Substitutions in a minibinder against damage-inducible protein DinB

The target is the damage-inducible protein DinB from Bacteroidota.

Target sequence: MTKIYRQGASGALLDEYERAIIDLQDTISDISETELIKIVDNQTSDSSCRSIQTILSHVVCSGYAYAIYIRRFKGETINFRDEIFHTSIQDYNNHLNDSFNFMVDSLNGINDNQLEESDNNKKLITSWGQIYDIEQILEHAIVHVLRHRRQIEKYKIIVRQ

Starting minibinder sequence: MTKEEAREILNAHLEEFKEKVAKGLLSKGQQMDFVWIAVQSVAPDMLEELLEFFKEINKVVPH

Backbone model:
Amino acid sequence: MTKIYRQGASGALLDEYERAIIDLQDTISDISETELIKIVDNQTSDSSCRSIQTILSHVVCSGYAYAIYIRRFKGETINFRDEIFHTSIQDYNNHLNDSFNFMVDSLNGINDNQLEESDNNKKLITSWGQIYDIEQILEHAIVHVLRHRRQIEKYKIIVRQ
Amino acid sequence: MTKEEAREILNAHLEEFKEKVAKGLLSKGQQMDFVWIAVQSVAPDMLEELLEFFKEINKVVPH
């Protein structure tokens, strides 16, 4: 199989993001519809951590949100999305792919020299108070998927006990 | 803008946010839109004021 690498620093980050998405899709590939919706942690204050379903809905929604910050920084008038809860793994796989492709499209016209910004006054301030340049948003998007994949791996163990 | 002006603007947004959340008037996406608009309403160098605002927002809708 011939591997094709994206170019530049943004290409490297997108290749790692794509890999994180694929690894998550592999992790959820054997989850049944019953396991998907089972409540694992009913006592958590974070409603996105109650079940595999809520974690996946949060991951998809967050993937769009990171791209929307970049688009708004570029001057686009685009609204943040709501979480949508699905009852099939295939729907989550499709929306994970769609959120990744949405990030790729959001970086159109952004050159590698635009990824880093040293002046905090020129950075993005997220709705959660993080001060990011575009590179930091991409890095956070990747780690966010990785962290929730780890969480889902733990939840799979719990729901299968 | 002055720090006092930024605090006044952000406090007004915070009070409106609290009221709308309590009444169930904002979806999750609308909450993010609201917070984004509030952040853009002040000069970006008002970092202390923005940090305090985010601290208050997180009390209303923990993330």

All structures and binding outcomes described here are computed rather than measured.

Trial 1. The binder substitution Pro44Thr is predicted to weaken binding relative to the starting design, which serves as the first baseline. Pro44 lies in a loop and rests against target Asn121. The threonine variant cannot be placed reliably on the target, so its contacts are unknown. Proline restricts the backbone, and losing that restraint may unsettle the loop. The substitution is not kept.

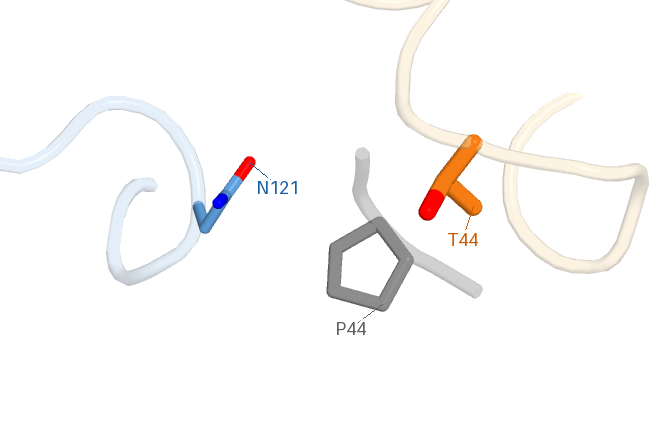
Pro44Thr near target Asn121, with the variant laid onto the baseline pose and the old side chain in gray, the new one in orange and the target residue in blue. Throughout, dashed lines are the polar contacts of just the one model drawn; some don't hold up in repeat predictions, and the text doesn't count them.

Trial 2. Phe54Ile, in helix 3 of the binder, is predicted to strengthen binding greatly. The phenylalanine lies against target Ile125, Ser127, Trp128 and Gly129, whereas isoleucine keeps only Ser127 and Gly129. Binder Met32 also loses a backbone hydrogen bond to target Ser127. In exchange, binder Leu47, Leu50 and Leu51 come into contact with target Asn120, Ile125 and Gly129, respectively. The smaller side chain probably lets more of the helix settle against the target. This variant becomes the baseline.

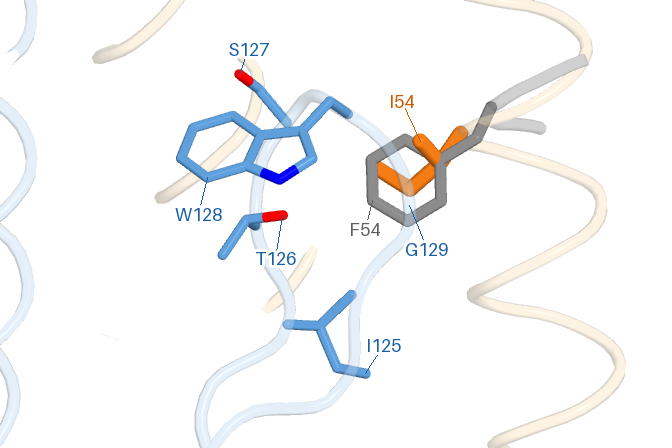
Phe54Ile, shown with target residues Ile125 to Gly129.

Trial 3. Weaker binding is predicted for Pro44Glu. In the baseline, this loop proline only grazes target Asn121, and glutamate does the same, so the contacts do not explain the result. The cost may come from a more flexible loop or from the added charge. Proline is retained.

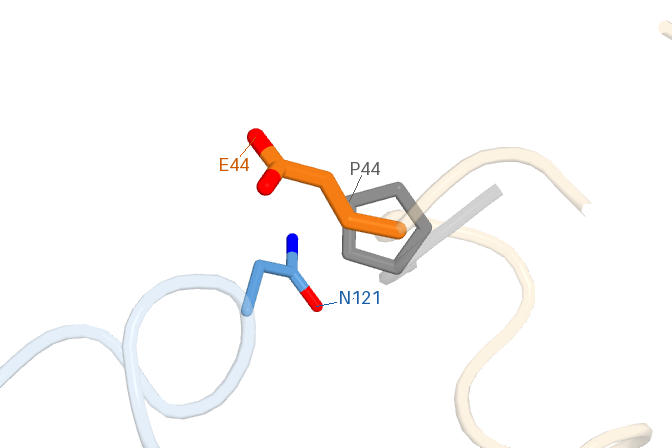
Pro44Glu beside target Asn121.

Trial 4. Leu47Val, in helix 3, leaves predicted binding essentially unchanged. Leucine sits against target Asn120, while the shorter valine only brushes target Asn120, Asn121 and Ile131. The closer contact with Asn120 therefore seems to contribute little in this background. With nothing gained, the baseline keeps Leu47.

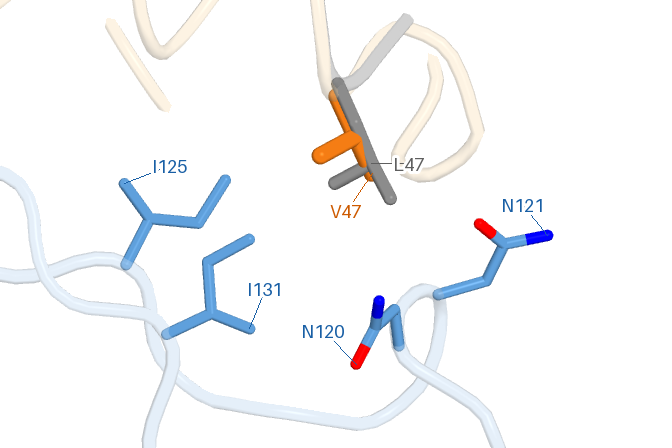
Leu47Val among target Asn120, Asn121, Ile125 and Ile131.

Trial 5. Asp33Tyr, in helix 2, is predicted to weaken binding severely. The aspartate forms a salt bridge with target Arg72, lies against target Asn79 and Phe80, and makes a hydrogen bond to the Phe80 backbone. No dependable bound arrangement emerges for the tyrosine variant. A bulky, neutral ring cannot form the salt bridge and probably fits poorly in a site that suits a short carboxylate. The baseline stands.

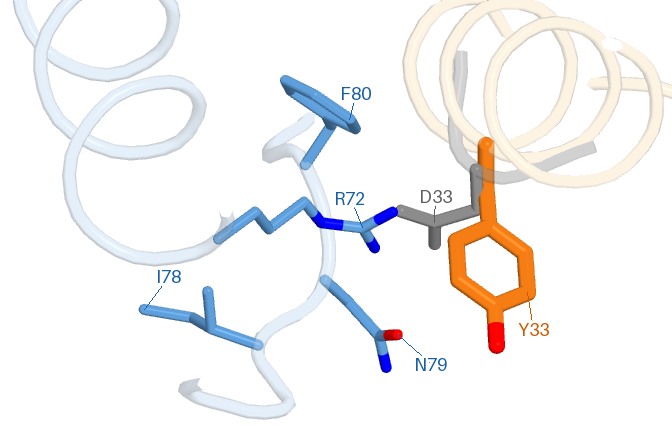
Asp33Tyr with target Arg72, Ile78, Asn79 and Phe80.

Trial 6. At the same position, Asp33Asn is predicted to weaken binding. Asparagine is close to aspartate in size and preserves both the packing against target Asn79 and Phe80 and the hydrogen bond to the Phe80 backbone. The salt bridge to target Arg72, however, becomes a hydrogen bond from a neutral side chain. Because so little else changes, the comparison suggests that the negative charge itself matters. Asp33 stays.

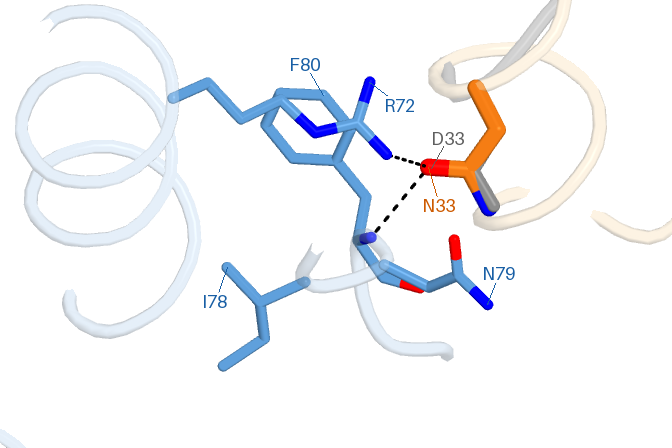
Asp33Asn with target Arg72, Ile78, Asn79 and Phe80.

Trial 7. A large loss of binding is predicted for Gly29Tyr, near the start of helix 2. Glycine makes a backbone hydrogen bond to target Asp82. Tyrosine loses this bond and instead presses against target Cys61, Phe80, Arg81, Asp82 and Glu83. Elsewhere, binder Lys28 loses its packing against target Glu83, as does binder Ile54 against target Gly129. The ring touches more of the target, but its bulk probably displaces the binder. The substitution is discarded.

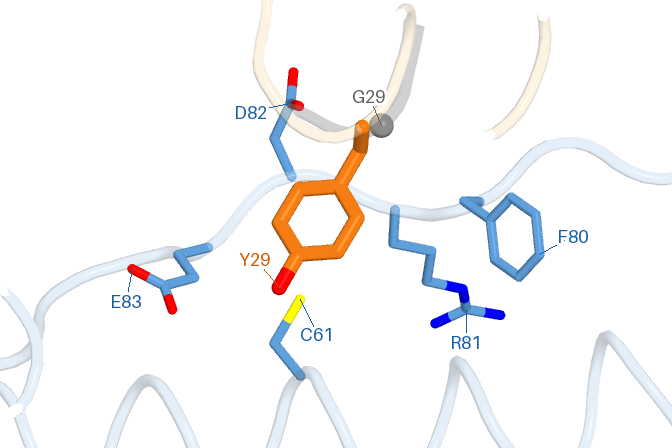
Gly29Tyr with target Cys61 and the stretch from Phe80 to Glu83.

Trial 8. His63Phe, at the binder's C terminus, is predicted to strengthen binding. Histidine contacts target Trp128, and phenylalanine keeps that contact while also reaching target Ser127. A less polar ring plausibly makes a better partner for the tryptophan and is easier to remove from water. Phe63 joins Ile54 in the baseline.

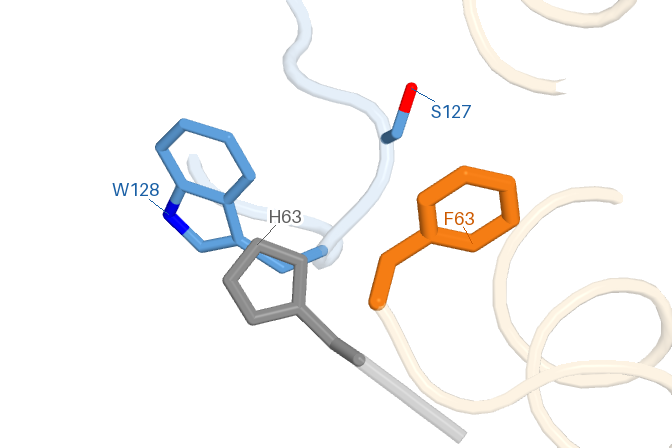
His63Phe beside target Ser127 and Trp128.

Trial 9. With Leu50Lys, in helix 3, binding is predicted to strengthen. Both side chains lie against target Ile125, lysine presumably through its hydrocarbon stem, and no new salt bridge appears. The differences lie elsewhere: binder Leu47 gains contacts with target Ile125 and Ile131, and binder Ile54 trades target Ser127 for Ile125. Binder Val39 loses its packing against target Ile125, and binder Lys28 against target Glu83. The benefit may come from helix 3 seating better on the two target isoleucines. Lys50 is carried forward with Ile54 and Phe63.

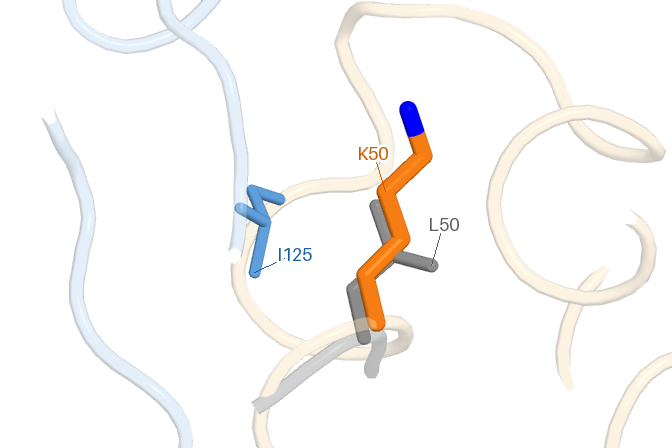
Leu50Lys next to target Ile125.

Trial 10. Pro44Leu is predicted to weaken binding sharply. The proline makes only glancing contact with target Asn121, and the position of the leucine variant on the target is too uncertain to interpret. Polar, charged and hydrophobic replacements have each fared worse than proline, which points to a role in shaping the binder's loop. The baseline is unchanged.

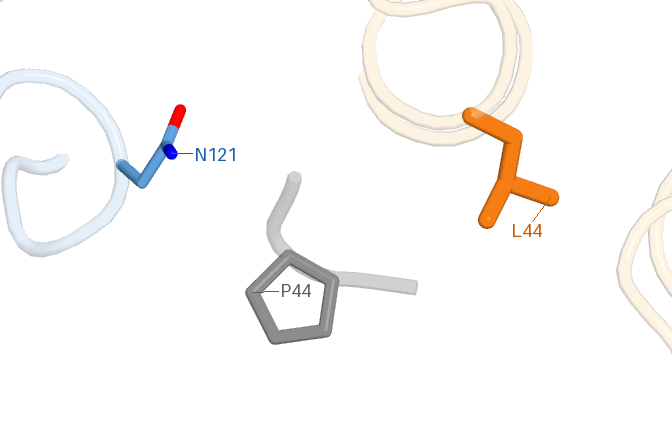
Pro44Leu near target Asn121, with the variant laid onto the baseline pose.

Trial 11. For Trp36Lys, in helix 2, the prediction is much weaker binding. Tryptophan spans Tyr69 and Arg72 on a target helix, whereas lysine contacts only Arg72. The substitution gives up the aromatic contact and puts a positive charge near the arginine, and either could contribute to the loss. Trp36 is retained.

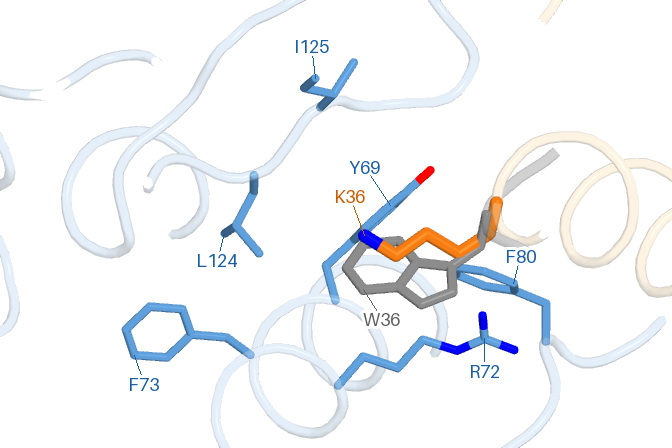
Trp36Lys with target Tyr69, Arg72, Phe73, Phe80, Leu124 and Ile125.

Trial 12. Asp45Ser, in the loop leading into helix 3, is predicted to weaken binding. Aspartate and serine each make only marginal contact with target Asn121, so the interface offers no clear explanation. The aspartate may instead help to organize the binder's own loop. It remains in the baseline.

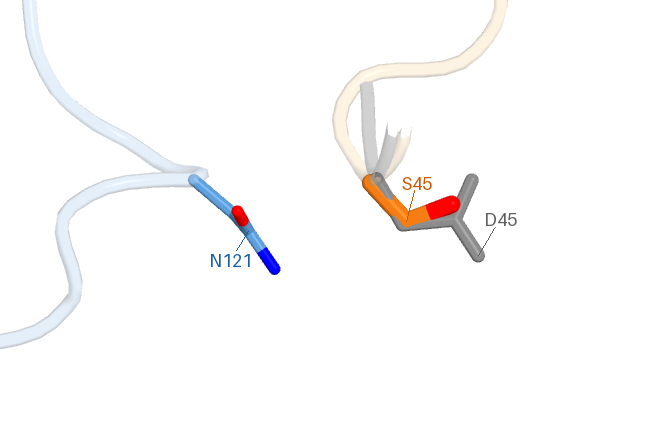
Asp45Ser beside target Asn121.

Trial 13. Binding is predicted to weaken greatly with Asp45Leu. Leucine makes fuller contact with target Asn121 than the aspartate does, but a hydrophobic side chain cannot hydrogen bond to that polar amide. Any support that aspartate gives the loop would also be lost, which could outweigh the added contact. The variant is set aside.

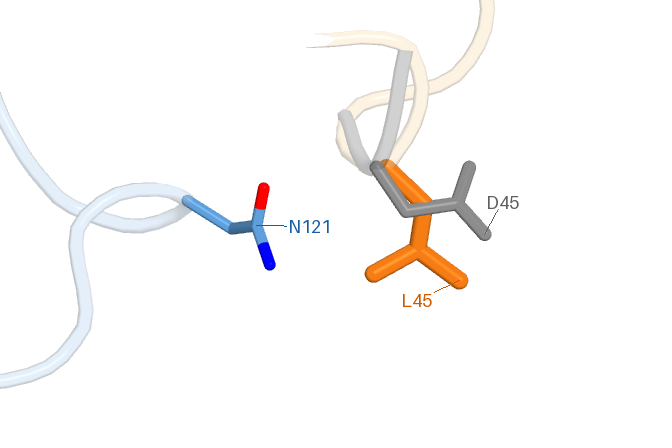
Asp45Leu beside target Asn121.

Trial 14. Asn58Leu, in helix 3, is predicted to weaken binding. Asparagine forms a hydrogen bond to the backbone of target Ser127. Leucine cannot make this bond and leans on target Trp128 instead. Meanwhile, binder Phe63 loses its contact with that tryptophan, and binder Ile54 its contact with target Ile125. The hydrogen bond may help to align the neighboring hydrophobic side chains, and leucine may also compete with Phe63. The baseline keeps Asn58.

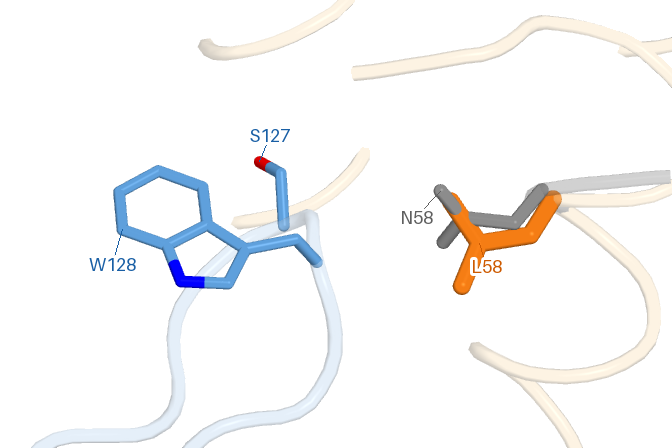
Asn58Leu with target Ser127 and Trp128.

Trial 15. Far weaker binding is predicted for Gly29Glu. In place of glycine's backbone hydrogen bond to target Asp82, glutamate lies against target Cys61, Phe80, Arg81 and Asp82, bringing its negative charge close to that of Asp82. Repulsion probably contributes, but neutral tyrosine is also very costly here, so lack of room is the likelier common cause. Gly29 stays.

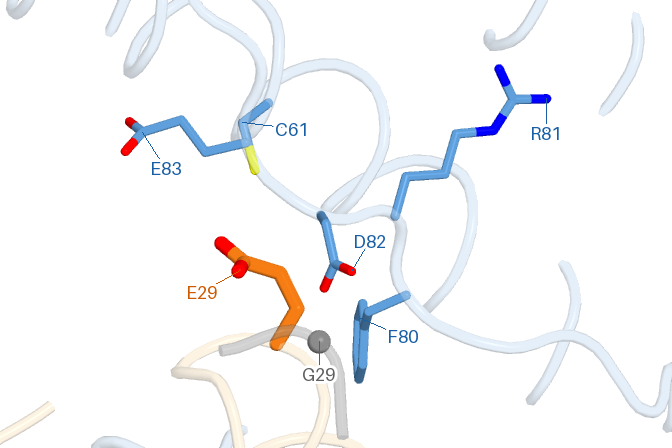
Gly29Glu with target Cys61 and the stretch from Phe80 to Glu83.

Trial 16. Asp45Gly is predicted to weaken binding. Glycine, like aspartate, scarcely reaches target Asn121, and the contacts again leave the outcome unexplained. Serine, leucine and glycine differ in size and polarity, but all remove the carboxylate, which suggests that this group supports the loop or contributes a useful charge. The substitution is not adopted.

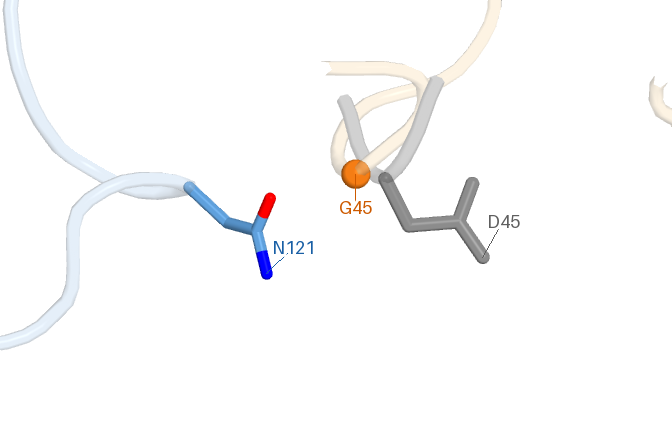
Asp45Gly beside target Asn121.

The best design of the series is the baseline established in trial 9, which carries Leu50Lys, Phe54Ile and His63Phe. It is predicted to bind far more strongly than the starting design, and its interface is modelled with confidence.

Final minibinder sequence: MTKEEAREILNAHLEEFKEKVAKGLLSKGQQMDFVWIAVQSVAPDMLEEKLEFIKEINKVVPF

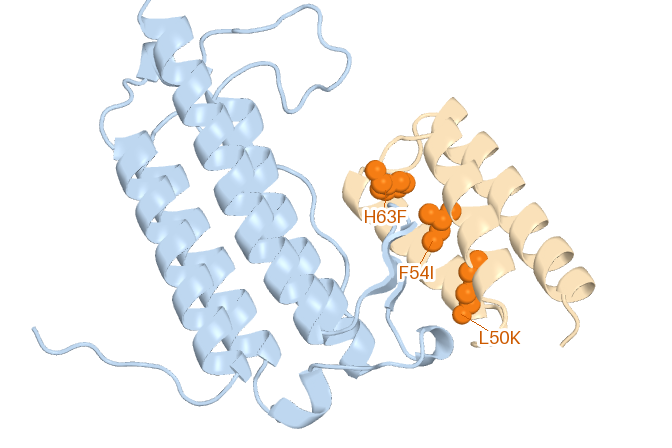
The whole final complex, with the target in pale blue, the binder in pale orange and the side chains introduced by Leu50Lys, Phe54Ile and His63Phe as orange spheres.

Taken together, the predictions favor a binder that engages two parts of DinB. The first comprises target Tyr69, Arg72 and the loop from Asn79 to Asp82, and is met mainly by helix 2. Here the favored binder residues are glycine at position 29 for a close backbone approach, a short acidic side chain at 33 to pair with target Arg72, and a large aromatic ring at 36. Binder Ser27 adds a hydrogen bond to target Asp82, and binder Met32 lies against target Tyr69 and Phe80, although no trial tests either residue.

The second part, running from target Asn120 to Ile131, is met mainly by helix 3 and the binder's C terminus. The predictions favor isoleucine over the larger phenylalanine at binder position 54 and lysine over leucine at 50, both of which join binder Leu47 around target Ile125. They also favor asparagine at 58, for its hydrogen bond to the target backbone, and a nonpolar aromatic ring at 63 against target Trp128. Binder Val35 and Leu51 supply further contacts that are not tested directly.

The changes to avoid, according to the predictions, are added bulk at binder position 29, loss of the negative charge at 33, lysine in place of the ring at 36, and leucine in place of the polar residues at 45 and 58. Binder Pro44 and Asp45 are preferred to every replacement tried, even though they hardly touch the target. Additional contacts at one position are a poor guide to predicted binding on this surface, and each substitution is best judged by its effect on the whole interface.